Student: The target is a bacterial thermophilic metalloprotease of family M29, with this sequence: MTPDERLRRYAELAVRVGADVQPGQEVVVGCQVEHAGNARAVFREAYRAGAKRVTVRYVDQHLRRAAIELGPAEMLGKTPAFMLEWIRSWREERPALIQLTGDAEPDVDGLDGDGRATPIMRDDVWVLS

The starting design is a 72-residue minibinder: DDPVLVIFILDLNNGYFSLSYIYDDKVYLYSGPFDPDEDLDFPEDYDKFDEEIDLSDDDDFFRFFLDLLPFS

Structure prediction before any mutation:
């Protein structure tokens, strides 16, 4: 499977099978900046499925780290009001939420027992316990 | 009305997915492995949790999404 075919297959899985995006539905895609190729594929596929609006939110973990290190401590853990209102709207709007996680380019040399690094925490993928 | 809010999470490195339906303020969760070289249907060997989580409290609702999605 070519890299482009893999991107398309992942997007089809997320949009058609996983989230089952319907015509007229709003779609929100979350990912890290390193996932931009996959996010663009998901974005395109969601519109092909008939989504009325697709929003992609990129998180840059380097910017997040800098904000933690350099920003005022009292702002840590404070979610902006516009984001709380956006999340609140999901009870009514019922968007499909698609999140891409994982290390887009795992290191293979000397970083763990398998020669692999896993910089992302898994708590945001599998946790209900 | 369609009461379904769908959350699909795809772990690009480990070949795992998580699928959540939110219906009547309750979360129904499924998760399992996937193979991108196989058919696009969900494999039958995934771990299936029909776990019921009550999100009727607004604070629990926000905590669930803030902990699950990569919002700051």
């Amino acid at each position: 499977m070519t890299p482009d075919e893999r991107l398309r297959r992942y997007a089809e899985l997320a949009v058609r099978v996983g989230a089952d995006v319907q015509p007229g539905q709003e779609v929100v895609v979350g990912c890290q900046v390193e996932h931009a190729g996959n996010a663009r594929a998901v974005f395109r596929e969601a519109y092909r499925a008939g989504a009325k609006r697709v929003t992609v939110r990129y998180v840059d973990q380097h910017l997040r780290r800098a904000a933690i290190e350099l920003g005022p401590a009292e702002m840590l853990g404070k979610t902006p009001a516009f984001m709380l209102e956006w999340i609140r709207s999901w009870r009514e709007e019922r968007p499909a939420l698609i999140q891409l996680t994982g290390d887009a380019e795992p290191d293979v040399d000397g970083l763990d027992g398998d020669g692999r690094a896993t910089p992302i925490m898994r708590d945001d993928v599998w946790v209900l316990s | 009305d369609d009461p379904v809010l769908v959350i699909f999470i795809l772990d690009l490195n480990n070949g795992y997915f998580s699928l959540s339906y939110i219906y009547d303020d309750k979360v129904y969760l499924y998760s399992g492995p996937f193979d991108p070289d196989e058919d696009l249907d969900f494999p039958e060997d995934y771990d299936k949790f029909d776990e019921e989580i009550d999100l009727s409290d607004d604070d629990d609702f926000f905590r669930f999404f803030l902990d699950l999605l990569p919002f700051s």

Where do they meet?

Tutor: All the structures and binding effects here come from computation, not measurement. The binder's first strand pairs with a target strand through backbone hydrogen bonds to Leu97, Gln99 and Thr101. The binder's helix and tail lay hydrophobic side chains against the target helix bearing Ile87 and Trp90, while acidic binder residues form salt bridges with target Arg6 and Arg91.

Student: What does D11M/F17A/L55M/L68V do?

Tutor: It is predicted to weaken binding greatly. Binder Asp11 and Leu68 only graze the target, Leu55 bonds to target Arg91 through its backbone, and Phe17 has no lasting contact. The variant cannot be placed reliably, and those contacts explain little. Shrinking Phe17 may damage the binder's own core.

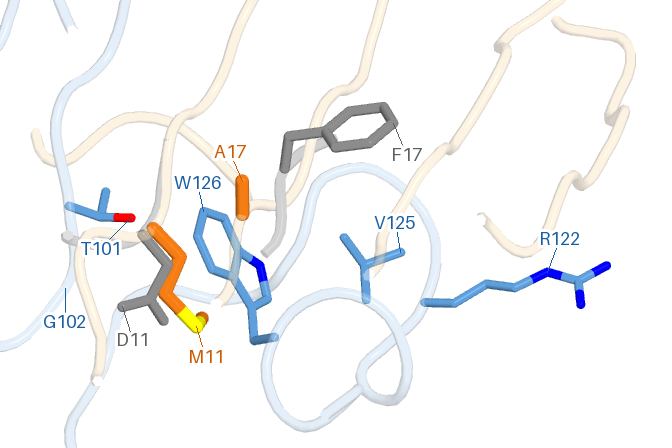
D11M and F17A near target Thr101 and Gly102, with old side chains gray, new ones orange and target residues blue. Throughout, dashed lines are the polar contacts of just the one model drawn; the text goes by what most predictions agree on, which may be fewer bonds.

Student: And F8K/Y16F?

Tutor: This pair is expected to hurt. Binder Phe8, on the first strand, rests against target Ala14, Gly18 and Ala19, while Tyr16 makes no stable contact. The new arrangement is uncertain, but lysine would plausibly bury a charge among small nonpolar residues.

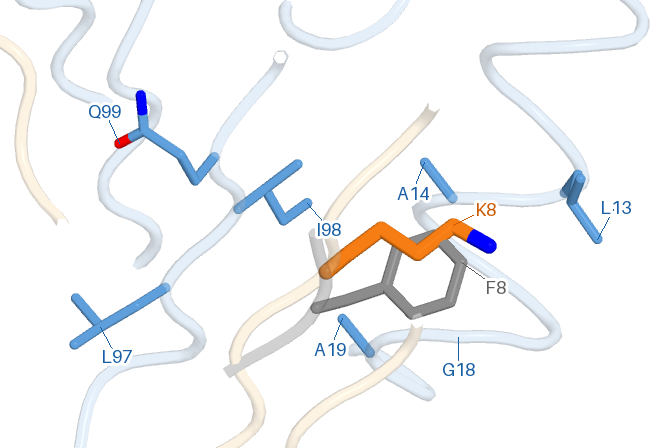
F8K beside target Ala14, Gly18 and Ala19.

Student: How about P3D/L10K?

Tutor: Binding is predicted to weaken. Binder Pro3 just brushes target Arg94, but Leu10 joins the strand pairing and leans on target Tyr10. No dependable pose emerges. Lysine could keep the backbone bonds, so its charge is the likelier problem.

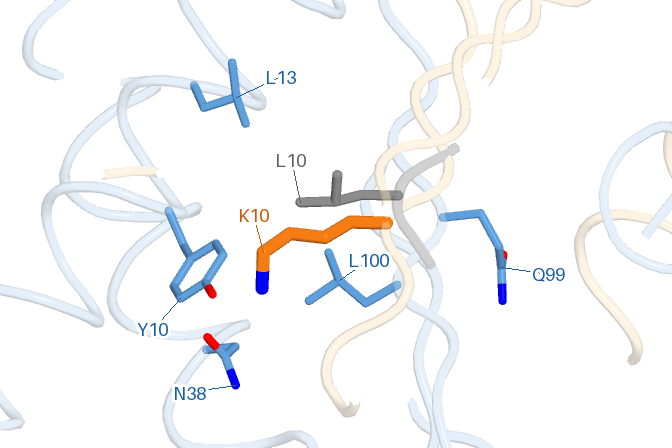
L10K near target Tyr10, Gln99 and Leu100.

Student: What happens with F8Q/F61D?

Tutor: It is expected to hurt badly. Besides Phe8, the binder loses helix residue Phe61, which lies against target Ile87 and Arg91. The new contacts are unresolved, but polar replacements probably give up hydrophobic packing in both regions.

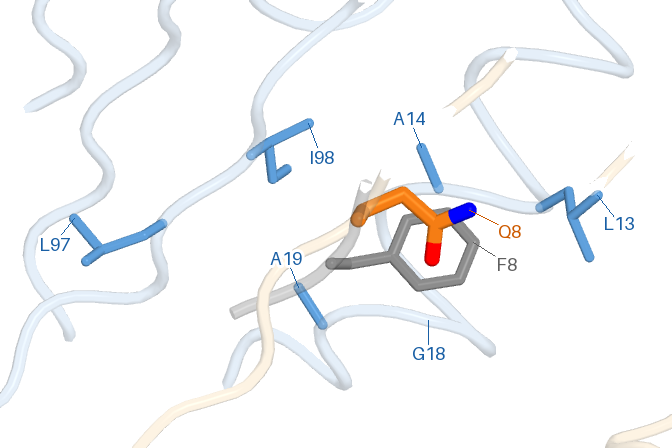
F8Q among target Leu13, Ala14, Gly18 and Ala19.

Student: And F8Y/D57W?

Tutor: Much weaker binding is predicted, with no trustworthy placement. Tyrosine keeps the ring of binder Phe8 but adds a hydroxyl that may lack room or a partner. Loop residue Asp57 only skims target Arg91, though a bulky tryptophan there could also be responsible.

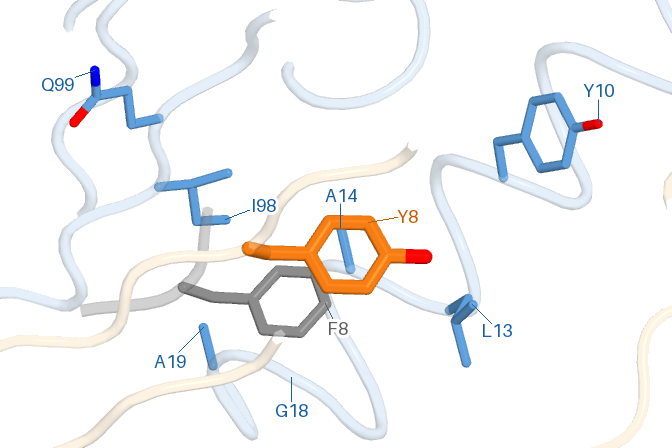
F8Y near target Ala14, Gly18, Ala19 and Ile98.

Student: What about P70A/F71W, in the tail?

Tutor: Predicted binding is about the same, so the starting sequence remains the working design. The backbone bond at binder position 70 moves from target Arg57 to Arg64. Trp71 keeps target Arg57 but loses Met83, Trp86, Ile87 and Trp90. New contacts elsewhere, including binder Leu66 with target Ile87, may compensate.

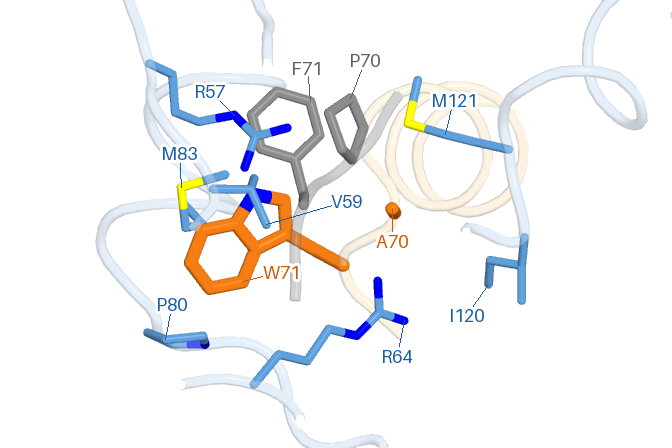
F71W and P70A near target Arg57, Arg64 and Met83.

Student: How does I9G/F65K fare?

Tutor: It is predicted to weaken binding sharply. Binder Ile9 contacts target Gln99, and helix residue Phe65 covers target Trp90 and Leu97. The variant's position is unclear, but glycine may loosen the pairing strand, while lysine brings charge to a hydrophobic patch.

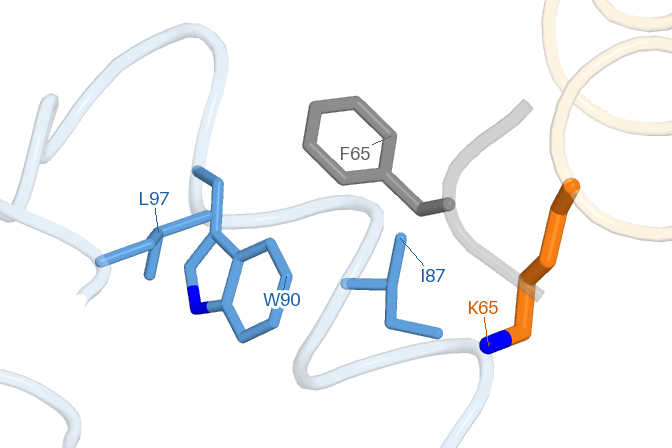
F65K, laid onto the earlier design's pose, by target Ile87, Trp90 and Leu97.

Student: And Y16F/P36A/E51W/F65W?

Tutor: This variant is expected to hurt greatly, and it finds no convincing fit. Binder Tyr16 and Glu51 have no consistent target partners, whereas Pro36 sits against target Arg6 and Tyr10. Alanine may relax that loop, and tryptophan may crowd the space Phe65 fills, but neither effect is isolated.

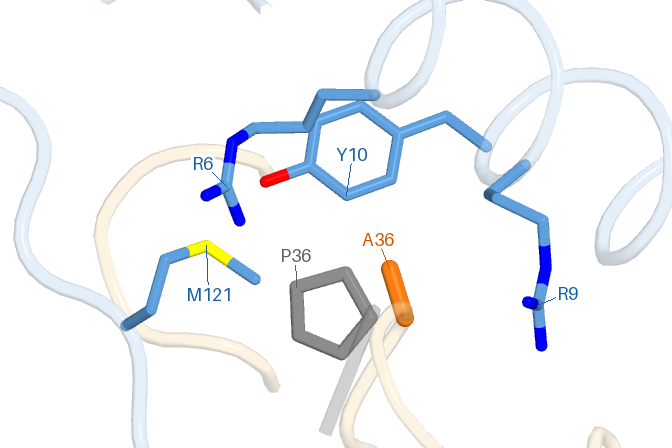
P36A beside target Arg6, Arg9 and Tyr10.

Student: What does D2Y/F61D do?

Tutor: Binding is predicted to weaken severely, leaving the new contacts unknown. Binder Asp2 has no regular target contact, so suspicion falls on losing Phe61. Aspartate might pair with target Arg91, but it cannot supply a ring's packing against Ile87.

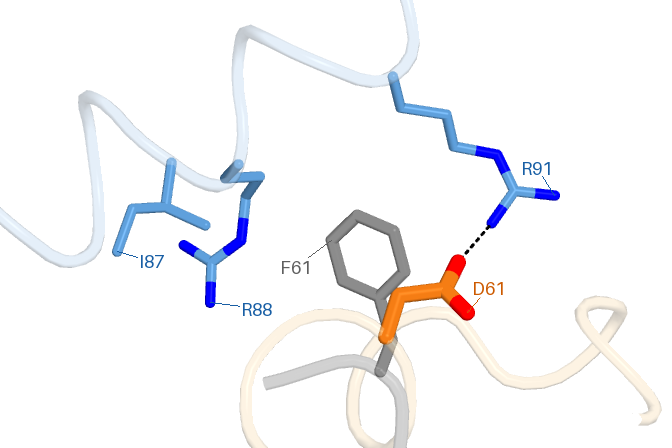
F61D near target Ile87, Arg88 and Arg91.

Student: What about V6P/L10I/I53H/F61L?

Tutor: Together they are expected to hurt a great deal, and no reliable complex results. Binder Val6 pairs with target Leu97, and proline lacks the amide hydrogen that strand pairing uses. The replacements also reshape interface residues Leu10 and Phe61 and make noncontacting Ile53 polar, so the blame may be shared.

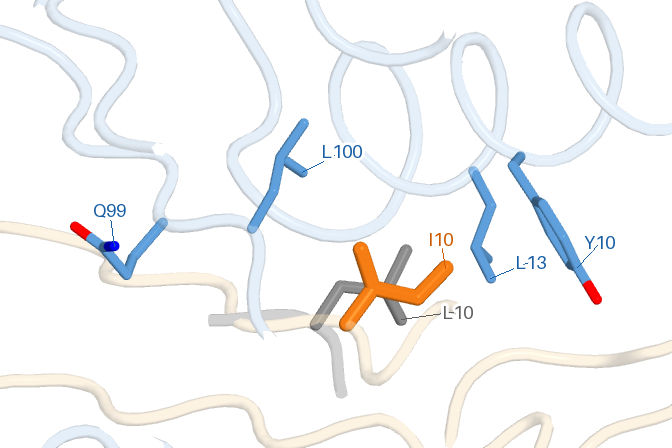
L10I beside target Tyr10, Gln99 and Leu100.

Student: And F17L/F65P/L69I/F71W?

Tutor: The prediction is far weaker binding. Binder Phe65, Leu69 and Phe71 all gather around target Trp90, while Phe17 has no settled target partner. The variant's geometry is uncertain, but proline at 65 probably disrupts the helix as well as removing a ring.

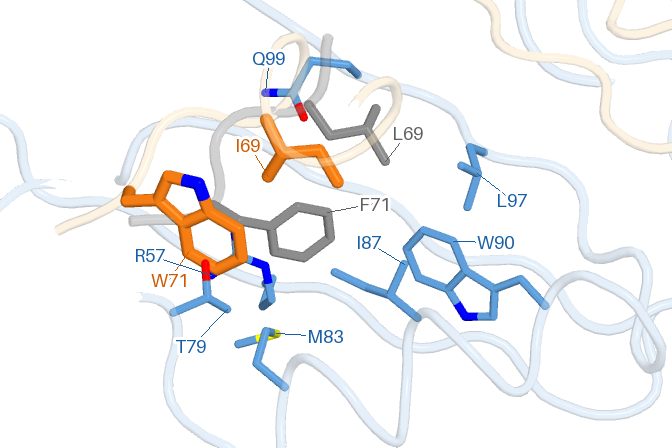
F71W and L69I near target Met83, Ile87 and Trp90.

Student: How does G15E/P70N do?

Tutor: It is predicted to strengthen binding, and it becomes the working design. Binder Gly15, on the second strand, has no persistent contact, whereas Glu15 forms a salt bridge with target Arg6 and a hydrogen bond with Tyr10, both natural partners for a carboxylate. Asn70 bonds through its backbone to target Arg64 instead of Arg57. The pose shifts, bringing binder Leu66 against target Thr79 and Ile87, and binder Leu68 against target Leu97, while Phe71 leaves target Arg57. Neither replacement can take sole credit.

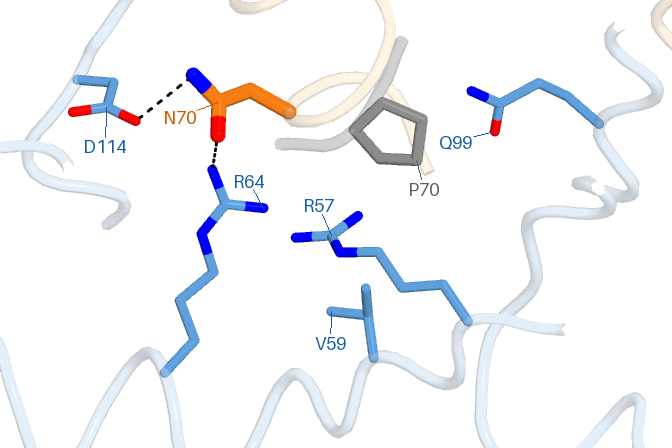
P70N near target Arg57, Arg64 and Gln99.

Student: From that design, what does L10Q/D11N/L29F/F65A do?

Tutor: It is expected to hurt heavily. Binder Leu10 now touches target Tyr10 and Leu100, and Phe65 touches target Ile87, Trp90 and Leu97. Asp11 and Leu29 offer little or no contact. Without a clear pose, lost hydrophobic packing at 10 and 65 is only the likeliest explanation.

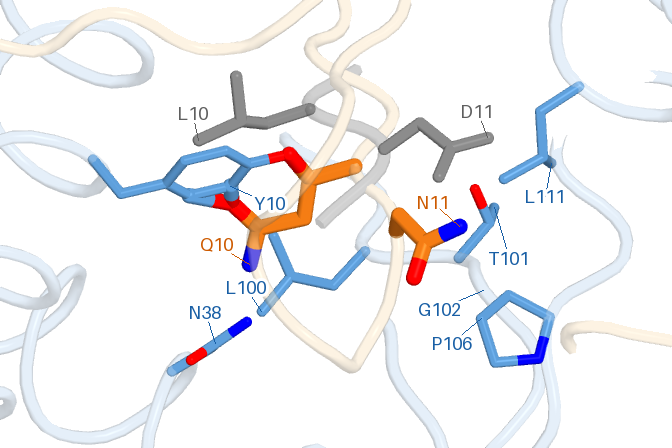
L10Q and D11N by target Tyr10, Leu100 and Thr101.

Student: And N13Y/E15R/F42E/L55F?

Tutor: Binding is expected to stay roughly level, and the working design stands. Binder Tyr13 keeps target Gly102 and trades Asp103 for Ala104. Glu42 loses the contact with target Val17, and Phe55 retains the backbone bond to target Arg91. Arg15 replaces the salt bridge with a like charge near target Arg6, so that bridge is either dispensable or offset by other changes.

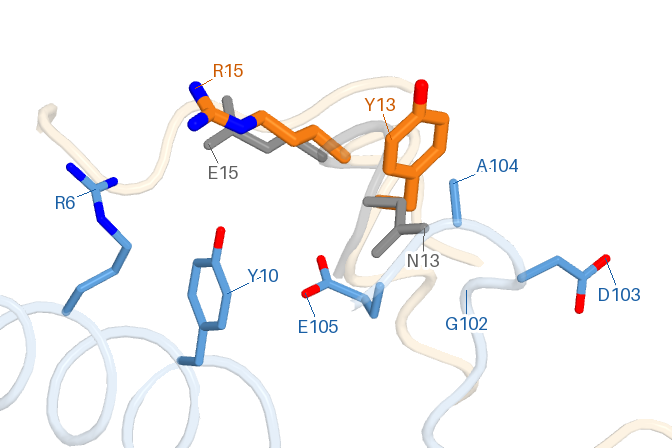
N13Y and E15R near target Arg6, Gly102 and Ala104.

Student: What about I7L/L69M/F71M/S72N?

Tutor: This set is expected to help greatly, and it becomes the working design. Binder Phe71 only grazes target Thr101 beforehand, but the pose shifts and Met71 settles among target Arg57, Met83, Trp86, Ile87 and Trp90, where Phe71 sits in the starting design. Met69 keeps target Trp90 and exchanges Ile87 for Leu97. Flexible, nonpolar methionines may mould well to this aromatic surface.

Binder Leu7 preserves the contact with target Leu97, and Asn72 bonds through its backbone to target Arg64, replacing serine's bonds to Gln32, Gln61 and Gln99. Binder Asp25 also gains a salt bridge with target Arg91. The credit belongs to the four replacements together.

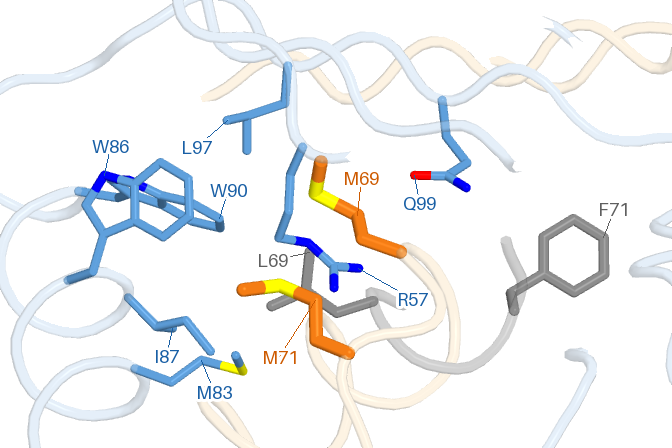
L69M and F71M among target Met83, Trp86, Ile87 and Trp90.

Student: What comes of D37E/F62N?

Tutor: Little change in binding is predicted, so neither is kept. Binder Asn62 retains target Leu84 but loses the ring's contacts with Ile87 and Arg88. The longer Glu37 reaches target Met1 and forms a salt bridge with Arg6, which may balance that loss.

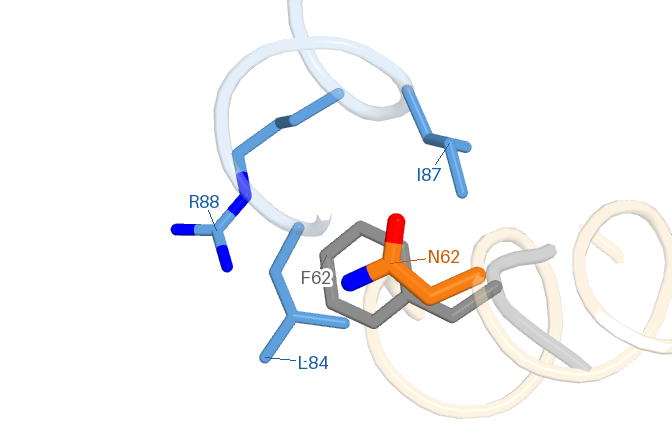
F62N beside target Leu84, Ile87 and Arg88.

Student: And V6M/L19T/E38W/F65A?

Tutor: It is predicted to weaken binding drastically, with no credible placement. Binder Val6 fits against target Ala19, Leu19 brushes target Gly18, and the backbone of Glu38 bonds to target Arg9. Methionine may crowd the strand, and alanine at 65 again removes the ring covering target Trp90 and Leu97.

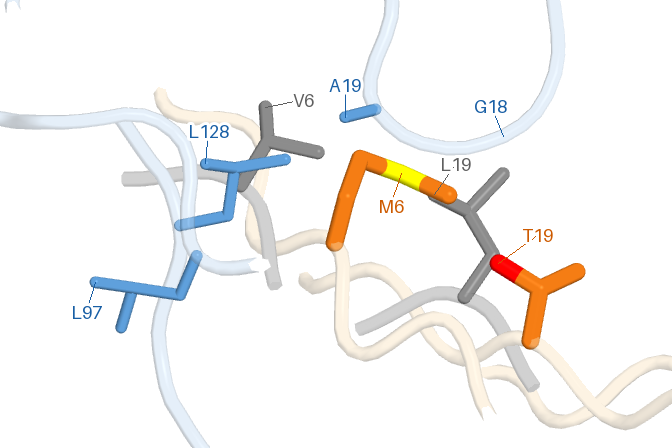
V6M and L19T near target Gly18, Ala19 and Leu97.

Student: Which design is best overall?

Tutor: The one carrying I7L/G15E/L69M/P70N/F71M/S72N, predicted to bind far more strongly than the start: DDPVLVLFILDLNNEYFSLSYIYDDKVYLYSGPFDPDEDLDFPEDYDKFDEEIDLSDDDDFFRFFLDLMNMN

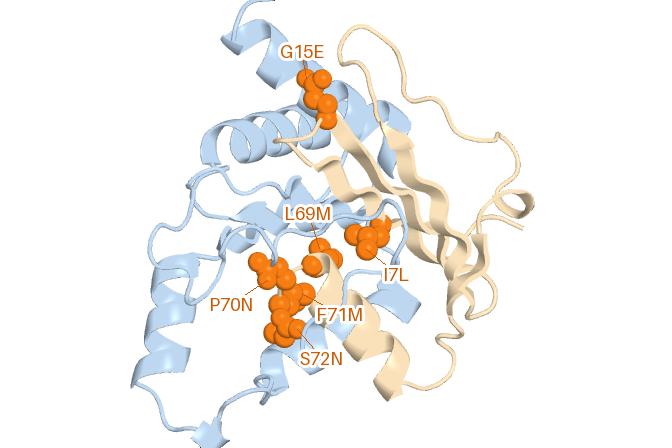
The final complex, with the target pale blue, the binder pale orange and side chains that differ from the start as orange spheres.

Student: So what does this target want from a binder?

Tutor: The predictions favor a strand paired with target Leu97, Gln99 and Thr101, with binder Phe8 against target Ala14, Gly18 and Ala19, and binder Leu10 against target Tyr10. They also favor a helix presenting Phe61 and Phe65 to the surface around target Ile87 and Trp90. Every variant altering one of these four binder residues is expected to hurt, though each includes other replacements.

In the favored design, flexible nonpolar side chains at binder positions 69 and 71 meet target Trp90, the tail backbone bonds to target Arg57 and Arg64, and acidic residues face target Arg6, Arg9 and Arg91. Binder positions 13, 15, 37, 42 and 62 appear more tolerant. The predictions argue against proline or glycine in the pairing strand, proline within the helix, and charged, polar or much smaller side chains at binder positions 8, 10, 61 and 65.